Researcher: The target is a plasmid stabilization protein from Chitinophagaceae.

Target sequence: MGFQVLIKQEAHEDALAAYNYYEEKQAGLGERFLESLLNRYRQLSENPMANGFIAEDPLGVLRDVRLKRYPYVVVYEIIDQEVIVYAVHNTYRNPQNKLRKV

Starting binder: MSEKEEKLKLKVEFVKFMVETFGGDPSNRKIVKRLLKNLEKEAEEQPKDSELYKKVRETVKEIKESLEKLEKKQ

Predicted structure:
């Protein structure tokens, strides 16, 4: 089935915070956010090379993909047959937080 | 595996991680319980004779037991 998607703890923390934020806005909205996120994880398992590199990444290995209808990007790296998801970053926040430290 | 089944598998892993990691923290318990309740509802909407549904239901039961234990330890 293509690539194995592995979610790092920090990315899980990002996702839970986002889910909680939307659920506090409106019951059920967190579920819609989660649906959009899981769609991207599924697409990454099939074709993670479809998305471009983050220009500001000093190591040149990180990619991102934006969620449909939500101001979040999934930040990830491809290593062998694995997709390592490092962050689920809110694009309204400081973009430096989506990069790994050099 | 269908698109819906693949997403359900991913959601099970997501909820399992959230319960195991945050379920012992009272400040996150309400939202973690909501995640689990919604997963259980979604699992019950699946065809009940599939092996995936049976495995997901078993995993949901284990997640619920884990959360109950974490609640007792506070």
């Amino acid at each position: 089935m293509g690539f194995q998607v592995l979610i790092k703890q920090e990315a899980h923390e990002d996702a839970l915070a986002a889910y909680n934020y939307y659920e506090e806005k409106q019951a059920g909205l967190g579920e819609r956010f989660l649906e959009s996120l899981l769609n991207r994880y599924r697409q990454l398992s099939e074709n993670p090379m479809a998305n471009g590199f983050i220009a500001e990444d000093p190591l040149g290995v990180l990619r991102d993909v934006r969620l449909k209808r939500y101001p979040y990007v999934v930040v990830y790296e491809i290593i062998d047959q694995e997709v390592i998801v490092y962050a689920v970053h809110n694009t309204y926040r400081n973009p430096q937080n989506k990069l790994r430290k050099v | 595996m269908s698109e819906k089944e693949e997403k359900l598998k991913l959601k099970v892993e997501f909820v399992k991680f959230m319960v195991e990691t945050f379920g012992g923290d009272p400040s996150n318990r309400k939202i973690v319980k909501r995640l689990l309740k919604n997963l259980e509802k979604e699992a019950e909407e699946q065809p009940k004779d599939s092996e995936l549904y049976k495995k997901v239901r078993e995993t949901v039961k284990e997640i619920k037991e884990s959360l109950e234990k974490l609640e007792k330890k506070q």

Modeller: All structures here are computed, and every verdict on binding comes from a prediction of the interface rather than a measurement.

Researcher: The first round changes the binder's Lys11 to Asp in helix 1 and Ile31 to Val in helix 2. What happens?

Modeller: The variant is predicted to bind far more weakly, and its position on the target is uncertain. In the starting design, Lys11 forms a salt bridge with target Glu31 and lies against Leu34 and Leu38, while Ile31 touches target Tyr19, Asn20 and Glu23. Aspartate may be repelled by Glu31, but the substitutions cannot be separated here.

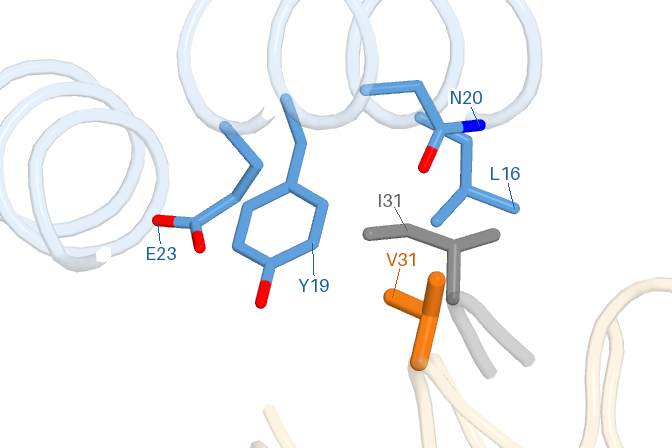
Ile31 to Val near target Leu16, Tyr19, Asn20 and Glu23, with the old side chain gray, the new one orange and target residues blue. The close-ups each come from a single predicted structure, whose polar contacts are dashed; some don't hold up in repeat predictions, and the text doesn't count them.

Researcher: What about Glu6 to Asp with Lys11 to Arg, both in helix 1?

Modeller: That ranks worse than the starting design. Asp6, like glutamate, touches target Arg42 and sits near the similarly charged Glu46. Arg11 keeps the bridge to target Glu31 and the contact with Leu38, but loses Leu34. Preserving the charges appears insufficient, so shape may matter too.

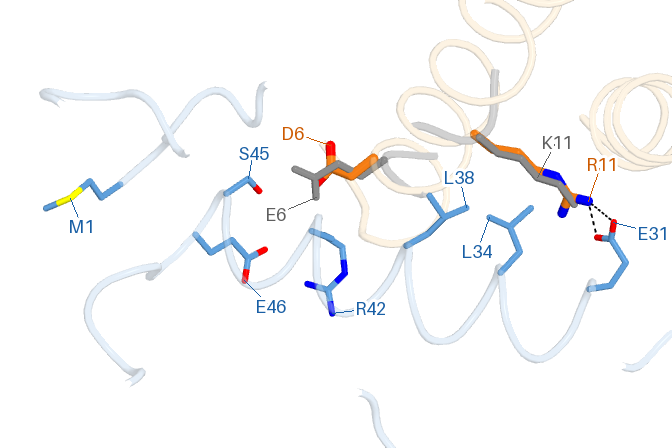
Glu6 to Asp and Lys11 to Arg, with target Glu31, Leu34, Leu38, Arg42 and Glu46.

Researcher: And Thr21 to Asn in helix 1, with Ile31 to Val?

Modeller: This pair is predicted to bind more tightly and becomes the incumbent. Thr21 only grazes target Gln9, and Asn21 has no consistent partner. The smaller Val31 keeps target Tyr19 and Asn20 while trading Glu23 for Leu16, a more natural neighbor for a hydrocarbon side chain. Binder Phe17 also loses target Gln9. Neither substitution earns sole credit, but valine's presence here points to Asp11 as the first round's problem.

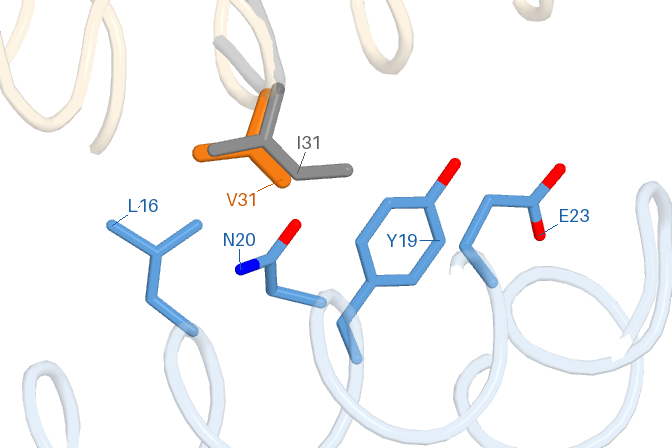
Ile31 to Val, shown with target Leu16, Tyr19, Asn20 and Glu23.

Researcher: With Asn21 and Val31 carried forward, how does Phe17 to Trp fare in helix 1?

Modeller: It comes out far behind in the prediction. Phenylalanine rests on target His12, and tryptophan reaches Gln9 and Glu13 as well. However, binder Met18 loses His12, and binder Asn38 loses its hydrogen bond to target Tyr19. The larger ring may gain its contacts by disturbing others.

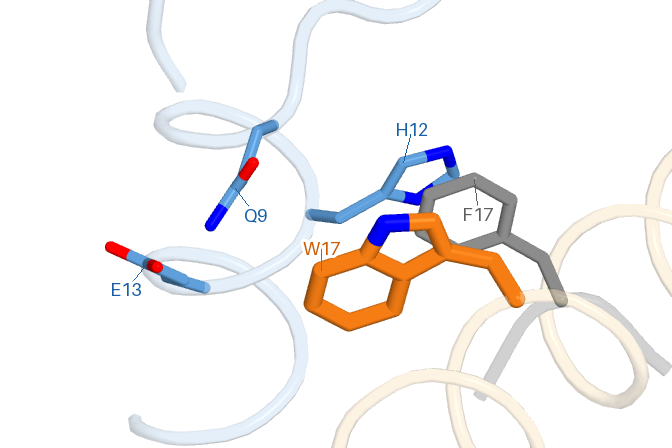
Phe17 to Trp beside target Gln9, His12 and Glu13.

Researcher: Take Lys11 to Glu together with Phe14 to Tyr, also in helix 1.

Modeller: Expect a much weaker binder, with no reliable placement. Glu11 would bring a negative charge toward target Glu31. Phe14 sits against target Ala15 and Leu34, nonpolar neighbors that offer little to a tyrosine hydroxyl. Either could be responsible.

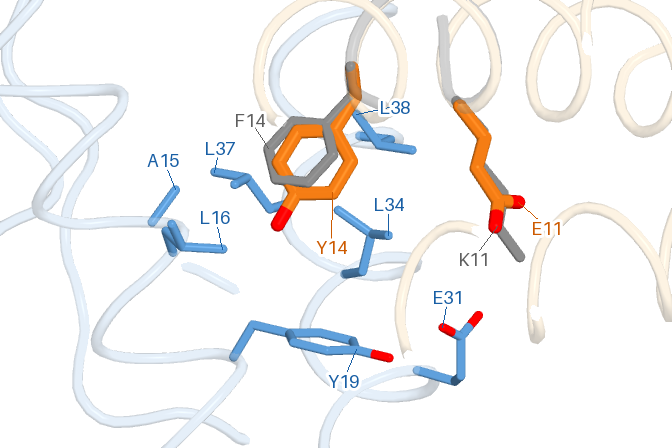
Lys11 to Glu and Phe14 to Tyr, overlaid on the earlier pose near target Ala15, Glu31, Leu34 and Leu38.

Researcher: What do Phe22 to Ile in helix 1 and Asn38 to Ile in helix 2 do?

Modeller: Together they rank far worse, and the complex is too uncertain to read. In the incumbent, Phe22 covers target His12, Glu13 and Leu16, while Asn38 hydrogen-bonds to target Tyr19 and Glu31. Isoleucine has neither the ring's broad face nor the amide's polar groups, so both losses are plausible causes.

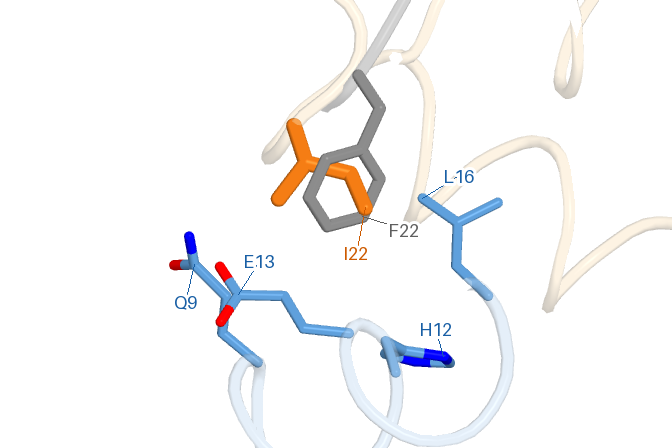
Phe22 to Ile with target Gln9, His12, Glu13 and Leu16.

Researcher: How about Glu6 to Asp with Met18 to Tyr, in helix 1?

Modeller: Binding is predicted to be weaker. The shorter Asp6 loses target Arg42 yet stays near Glu46. Met18 touches target His12 and Leu16, whereas tyrosine leaves His12, reaches Tyr19 and hydrogen-bonds to Asn20. Binder Lys7 gains contacts, but Leu10 loses target Arg42 and Phe22 loses target Glu13. The new interactions apparently do not repay the rearrangement.

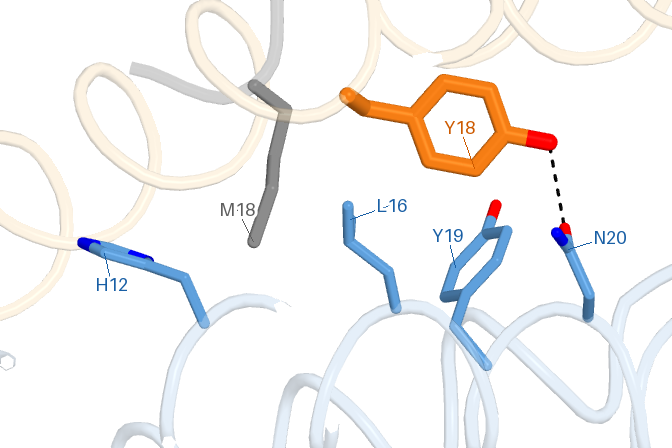
Met18 to Tyr among target His12, Leu16, Tyr19 and Asn20.

Researcher: And Lys7 to Arg with Leu10 to Tyr, along the same helix?

Modeller: This variant falls behind the incumbent in the prediction. Lys7 touches target Asn39, while arginine moves to Glu35 and Leu38. Tyr10 keeps leucine's contacts with target Tyr41 and Arg42 and adds Val5, and binder Phe17 regains target Gln9. These contacts do not clearly explain the decline.

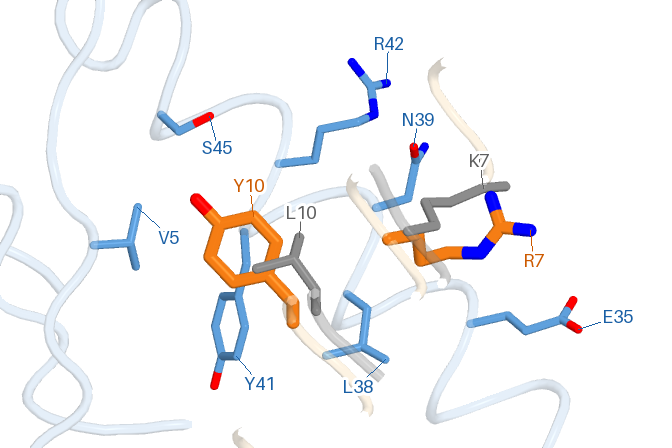
Lys7 to Arg and Leu10 to Tyr, with target Val5, Glu35, Leu38, Asn39, Tyr41 and Arg42.

Researcher: What does Leu35 to Asn do alone, in helix 2?

Modeller: It is expected to make a far weaker binder. Leucine lies against target Tyr19, and asparagine replaces that packing with a hydrogen bond. Contacts also shift along helix 1, where binder Glu6 loses target Arg42. I infer that nonpolar coverage of Tyr19 is worth more at this position than a polar partner.

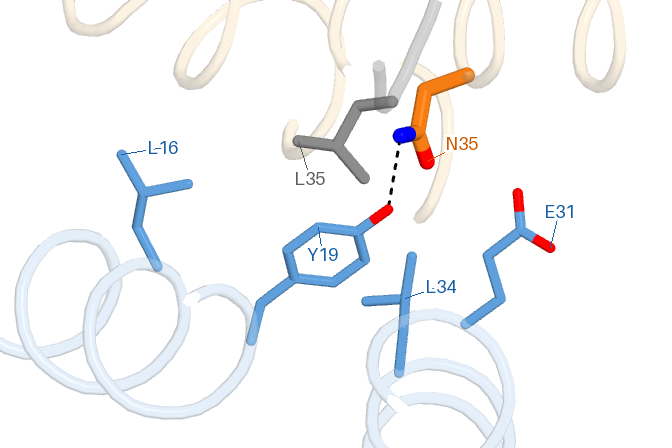
Leu35 to Asn near target Leu16, Tyr19, Glu31 and Leu34.

Researcher: Staying in helix 2, what about Val31 to Phe and Asn38 to Tyr?

Modeller: They rank much worse, without a trustworthy binding position. Phenylalanine may be too bulky for valine's place against target Leu16, Tyr19 and Asn20. Tyrosine can hydrogen-bond, but probably not to target Tyr19 and Glu31 in the way the short Asn38 does.

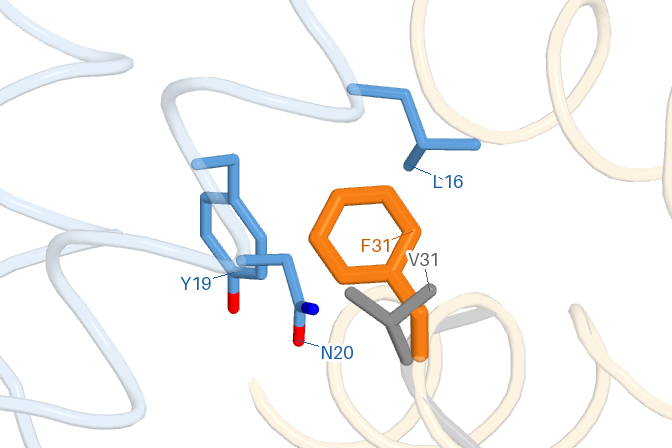
Val31 to Phe, overlaid on the earlier pose beside target Leu16, Tyr19 and Asn20.

Researcher: Consider Lys11 to Tyr in helix 1 with Arg34 to Asn in helix 2.

Modeller: Predicted binding is far weaker, and the docking is unresolved. Lys11 pairs with target Glu31, and Arg34 touches target Glu23. Removing both positive charges beside acidic residues could be costly, as could the bulk of tyrosine.

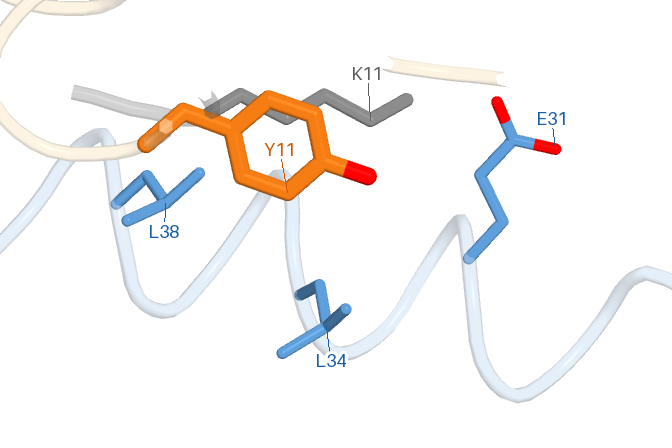
Lys11 to Tyr with target Glu31, Leu34 and Leu38.

Researcher: How do Glu3 to Phe and Lys11 to Glu fare, both in helix 1?

Modeller: The pair comes out far behind, with no dependable arrangement predicted. Phe3 cannot make glutamate's salt bridge to target Arg42, and Glu11 would face the acidic target Glu31. An acid at binder position 11 again accompanies a large drop, though it is not isolated.

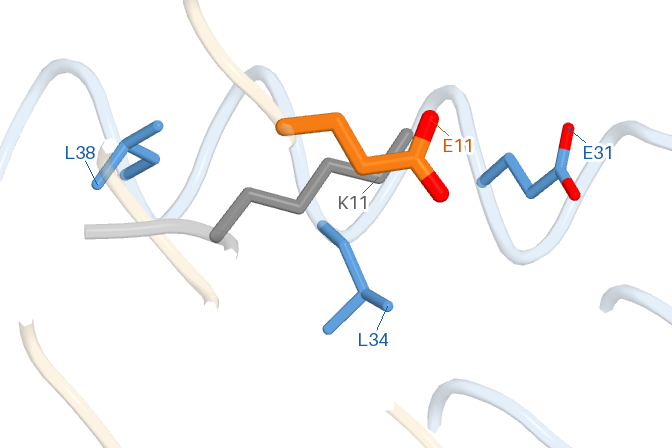
Lys11 to Glu next to target Glu31, Leu34 and Leu38.

Researcher: And Val31 to Glu by itself?

Modeller: It is predicted to bind much more weakly. Glutamate keeps target Asn20 but loses Leu16 and Tyr19, although binder Phe17 regains target Gln9. A charged group probably suits this largely nonpolar patch poorly.

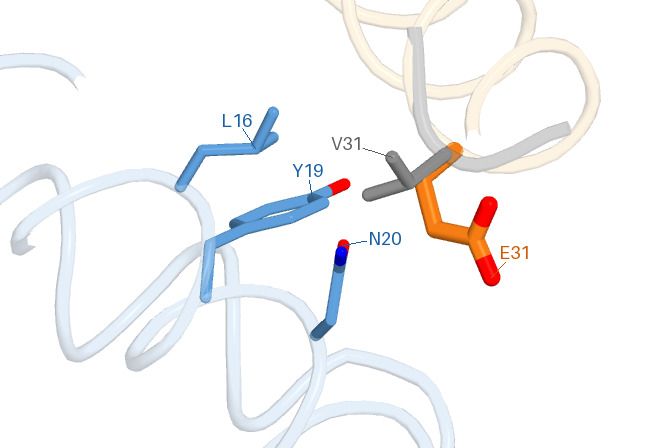
Val31 to Glu near target Leu16, Tyr19 and Asn20.

Researcher: What happens with Met18 to Phe?

Modeller: That ranks far worse. The ring keeps target Leu16 but loses His12. Binder Lys7 and Phe14 gain contacts, while Leu10, Phe22 and Val31 lose target Arg42, Glu13 and Leu16, respectively. Tyrosine also leaves His12, which suggests that flexible methionine fits where a rigid ring shifts the interface.

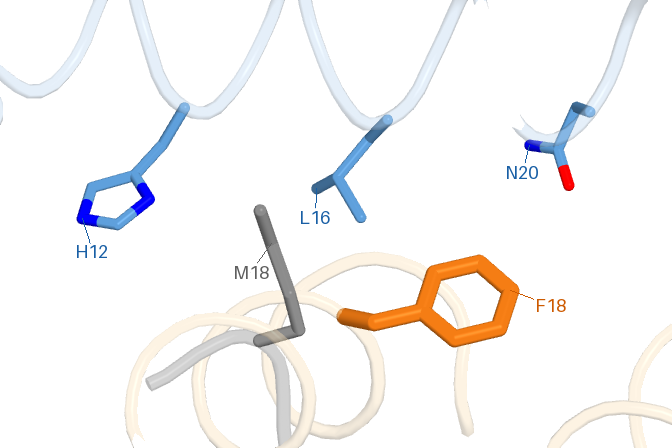
Met18 to Phe with target His12, Leu16 and Asn20.

Researcher: What about Phe14 to Lys with Leu35 to Tyr?

Modeller: A much weaker binder is expected, and its placement is in doubt. Lys14 would put a charge against target Ala15 and Leu34, while Tyr35 would add bulk where leucine meets target Tyr19. Both alter nonpolar contacts, and their effects cannot be told apart.

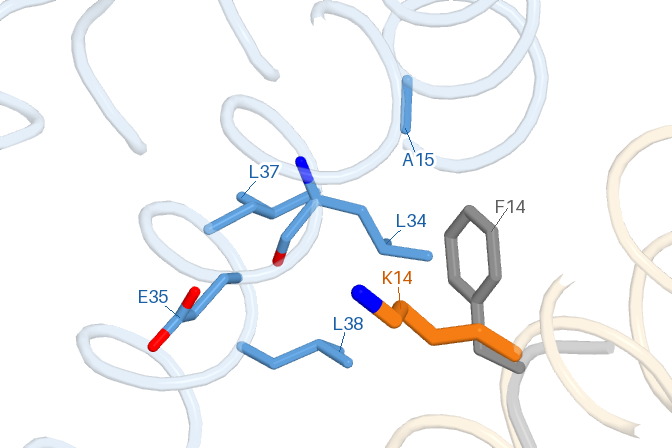
Phe14 to Lys, overlaid on the earlier pose near target Ala15, Leu34 and Leu38.

Researcher: How does Lys7 to Glu fare?

Modeller: It comes out ahead in the prediction and becomes the incumbent. Where lysine just touches target Asn39, glutamate also hydrogen-bonds to it and forms a salt bridge with Arg42. An acid plausibly complements that arginine better than a base does. Binder Lys11 loses target Leu34 and its bridge to Glu31, so that bridge seems dispensable here.

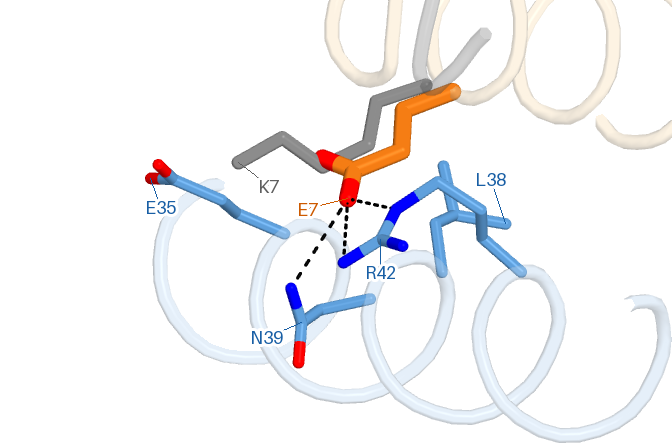
Lys7 to Glu with target Glu35, Leu38, Asn39 and Arg42.

Researcher: With Glu7 in place, what does Glu3 to Lys do?

Modeller: It ranks about the same, so the incumbent stays. Lysine still touches target Arg42, but replaces the salt bridge with a like charge. Binder Lys11 regains its bridge to target Glu31. That may compensate, or Glu7 may already satisfy Arg42.

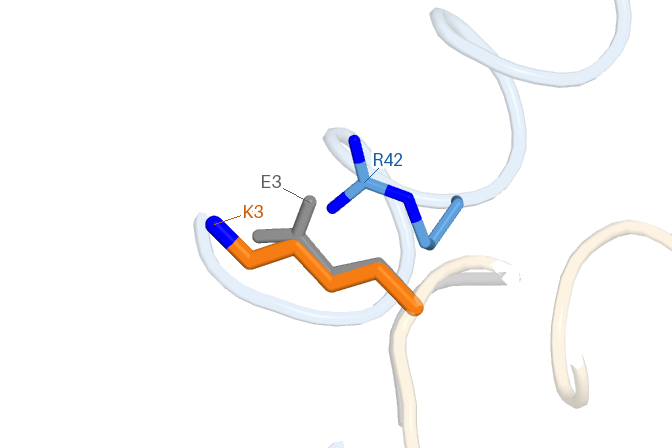
Glu3 to Lys beside target Arg42.

Researcher: And Glu3 to Pro with Phe17 to Trp?

Modeller: The combination is predicted to bind far more weakly. Pro3 touches target Arg42 without a salt bridge. Trp17 adds target Glu13 and a hydrogen bond to Gln9, but binder Met18 again loses target His12. Although Lys11 regains its bridge, binder Glu7 loses its hydrogen bond to target Asn39, Val31 loses target Leu16, and binder Glu42 approaches the acidic target Glu31 and Glu35. Given its result alone, tryptophan is the likelier cause.

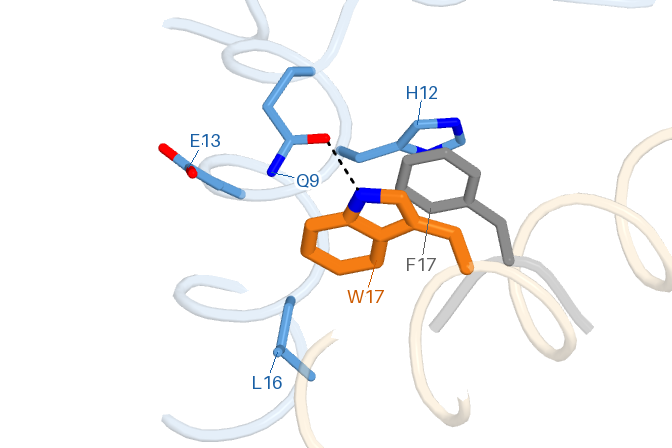
Phe17 to Trp with target Gln9, His12, Glu13 and Leu16.

Researcher: Which design is best overall?

Modeller: The one carrying Lys7 to Glu, Thr21 to Asn and Ile31 to Val. It ranks far better than the start, and its interface is predicted with confidence.

Final binder: MSEKEEELKLKVEFVKFMVENFGGDPSNRKVVKRLLKNLEKEAEEQPKDSELYKKVRETVKEIKESLEKLEKKQ

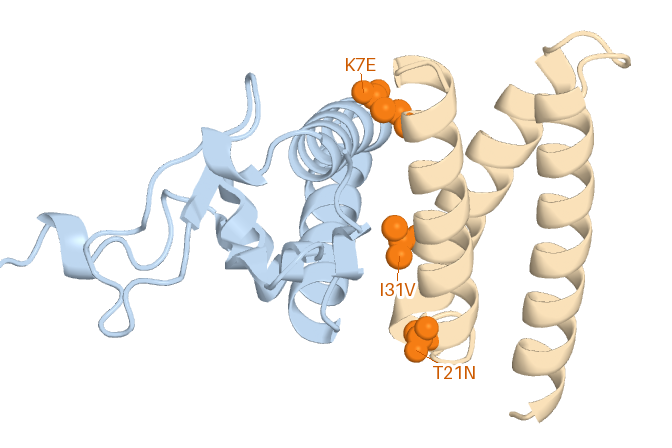
The final complex, with the target pale blue, the binder pale orange and side chains that differ from the start as orange spheres.

Researcher: What does this target want from a binder?

Modeller: The predictions favor closely fitting nonpolar side chains. In helix 1, binder Phe17, Met18 and Phe22 cover the target's His12 and Leu16 region, Phe14 meets Ala15 and Leu34, and Leu10 meets Tyr41 and Arg42. In helix 2, compact Val31 and Leu35 lie against target Tyr19.

Among polar residues, they favor binder Glu7 facing target Asn39 and Arg42, while position 3 tolerates either charge. Binder Lys11 near target Leu38, Arg34 bridging to target Glu23, and Asn38 bonding to target Tyr19 and Glu31 look worth keeping, though each is only changed alongside another substitution.

They disfavor a larger ring at binder position 17, rings at 18, an acid at 31 and probably 11, and a small polar residue at 35. A new hydrogen bond does not appear to make up for lost nonpolar packing.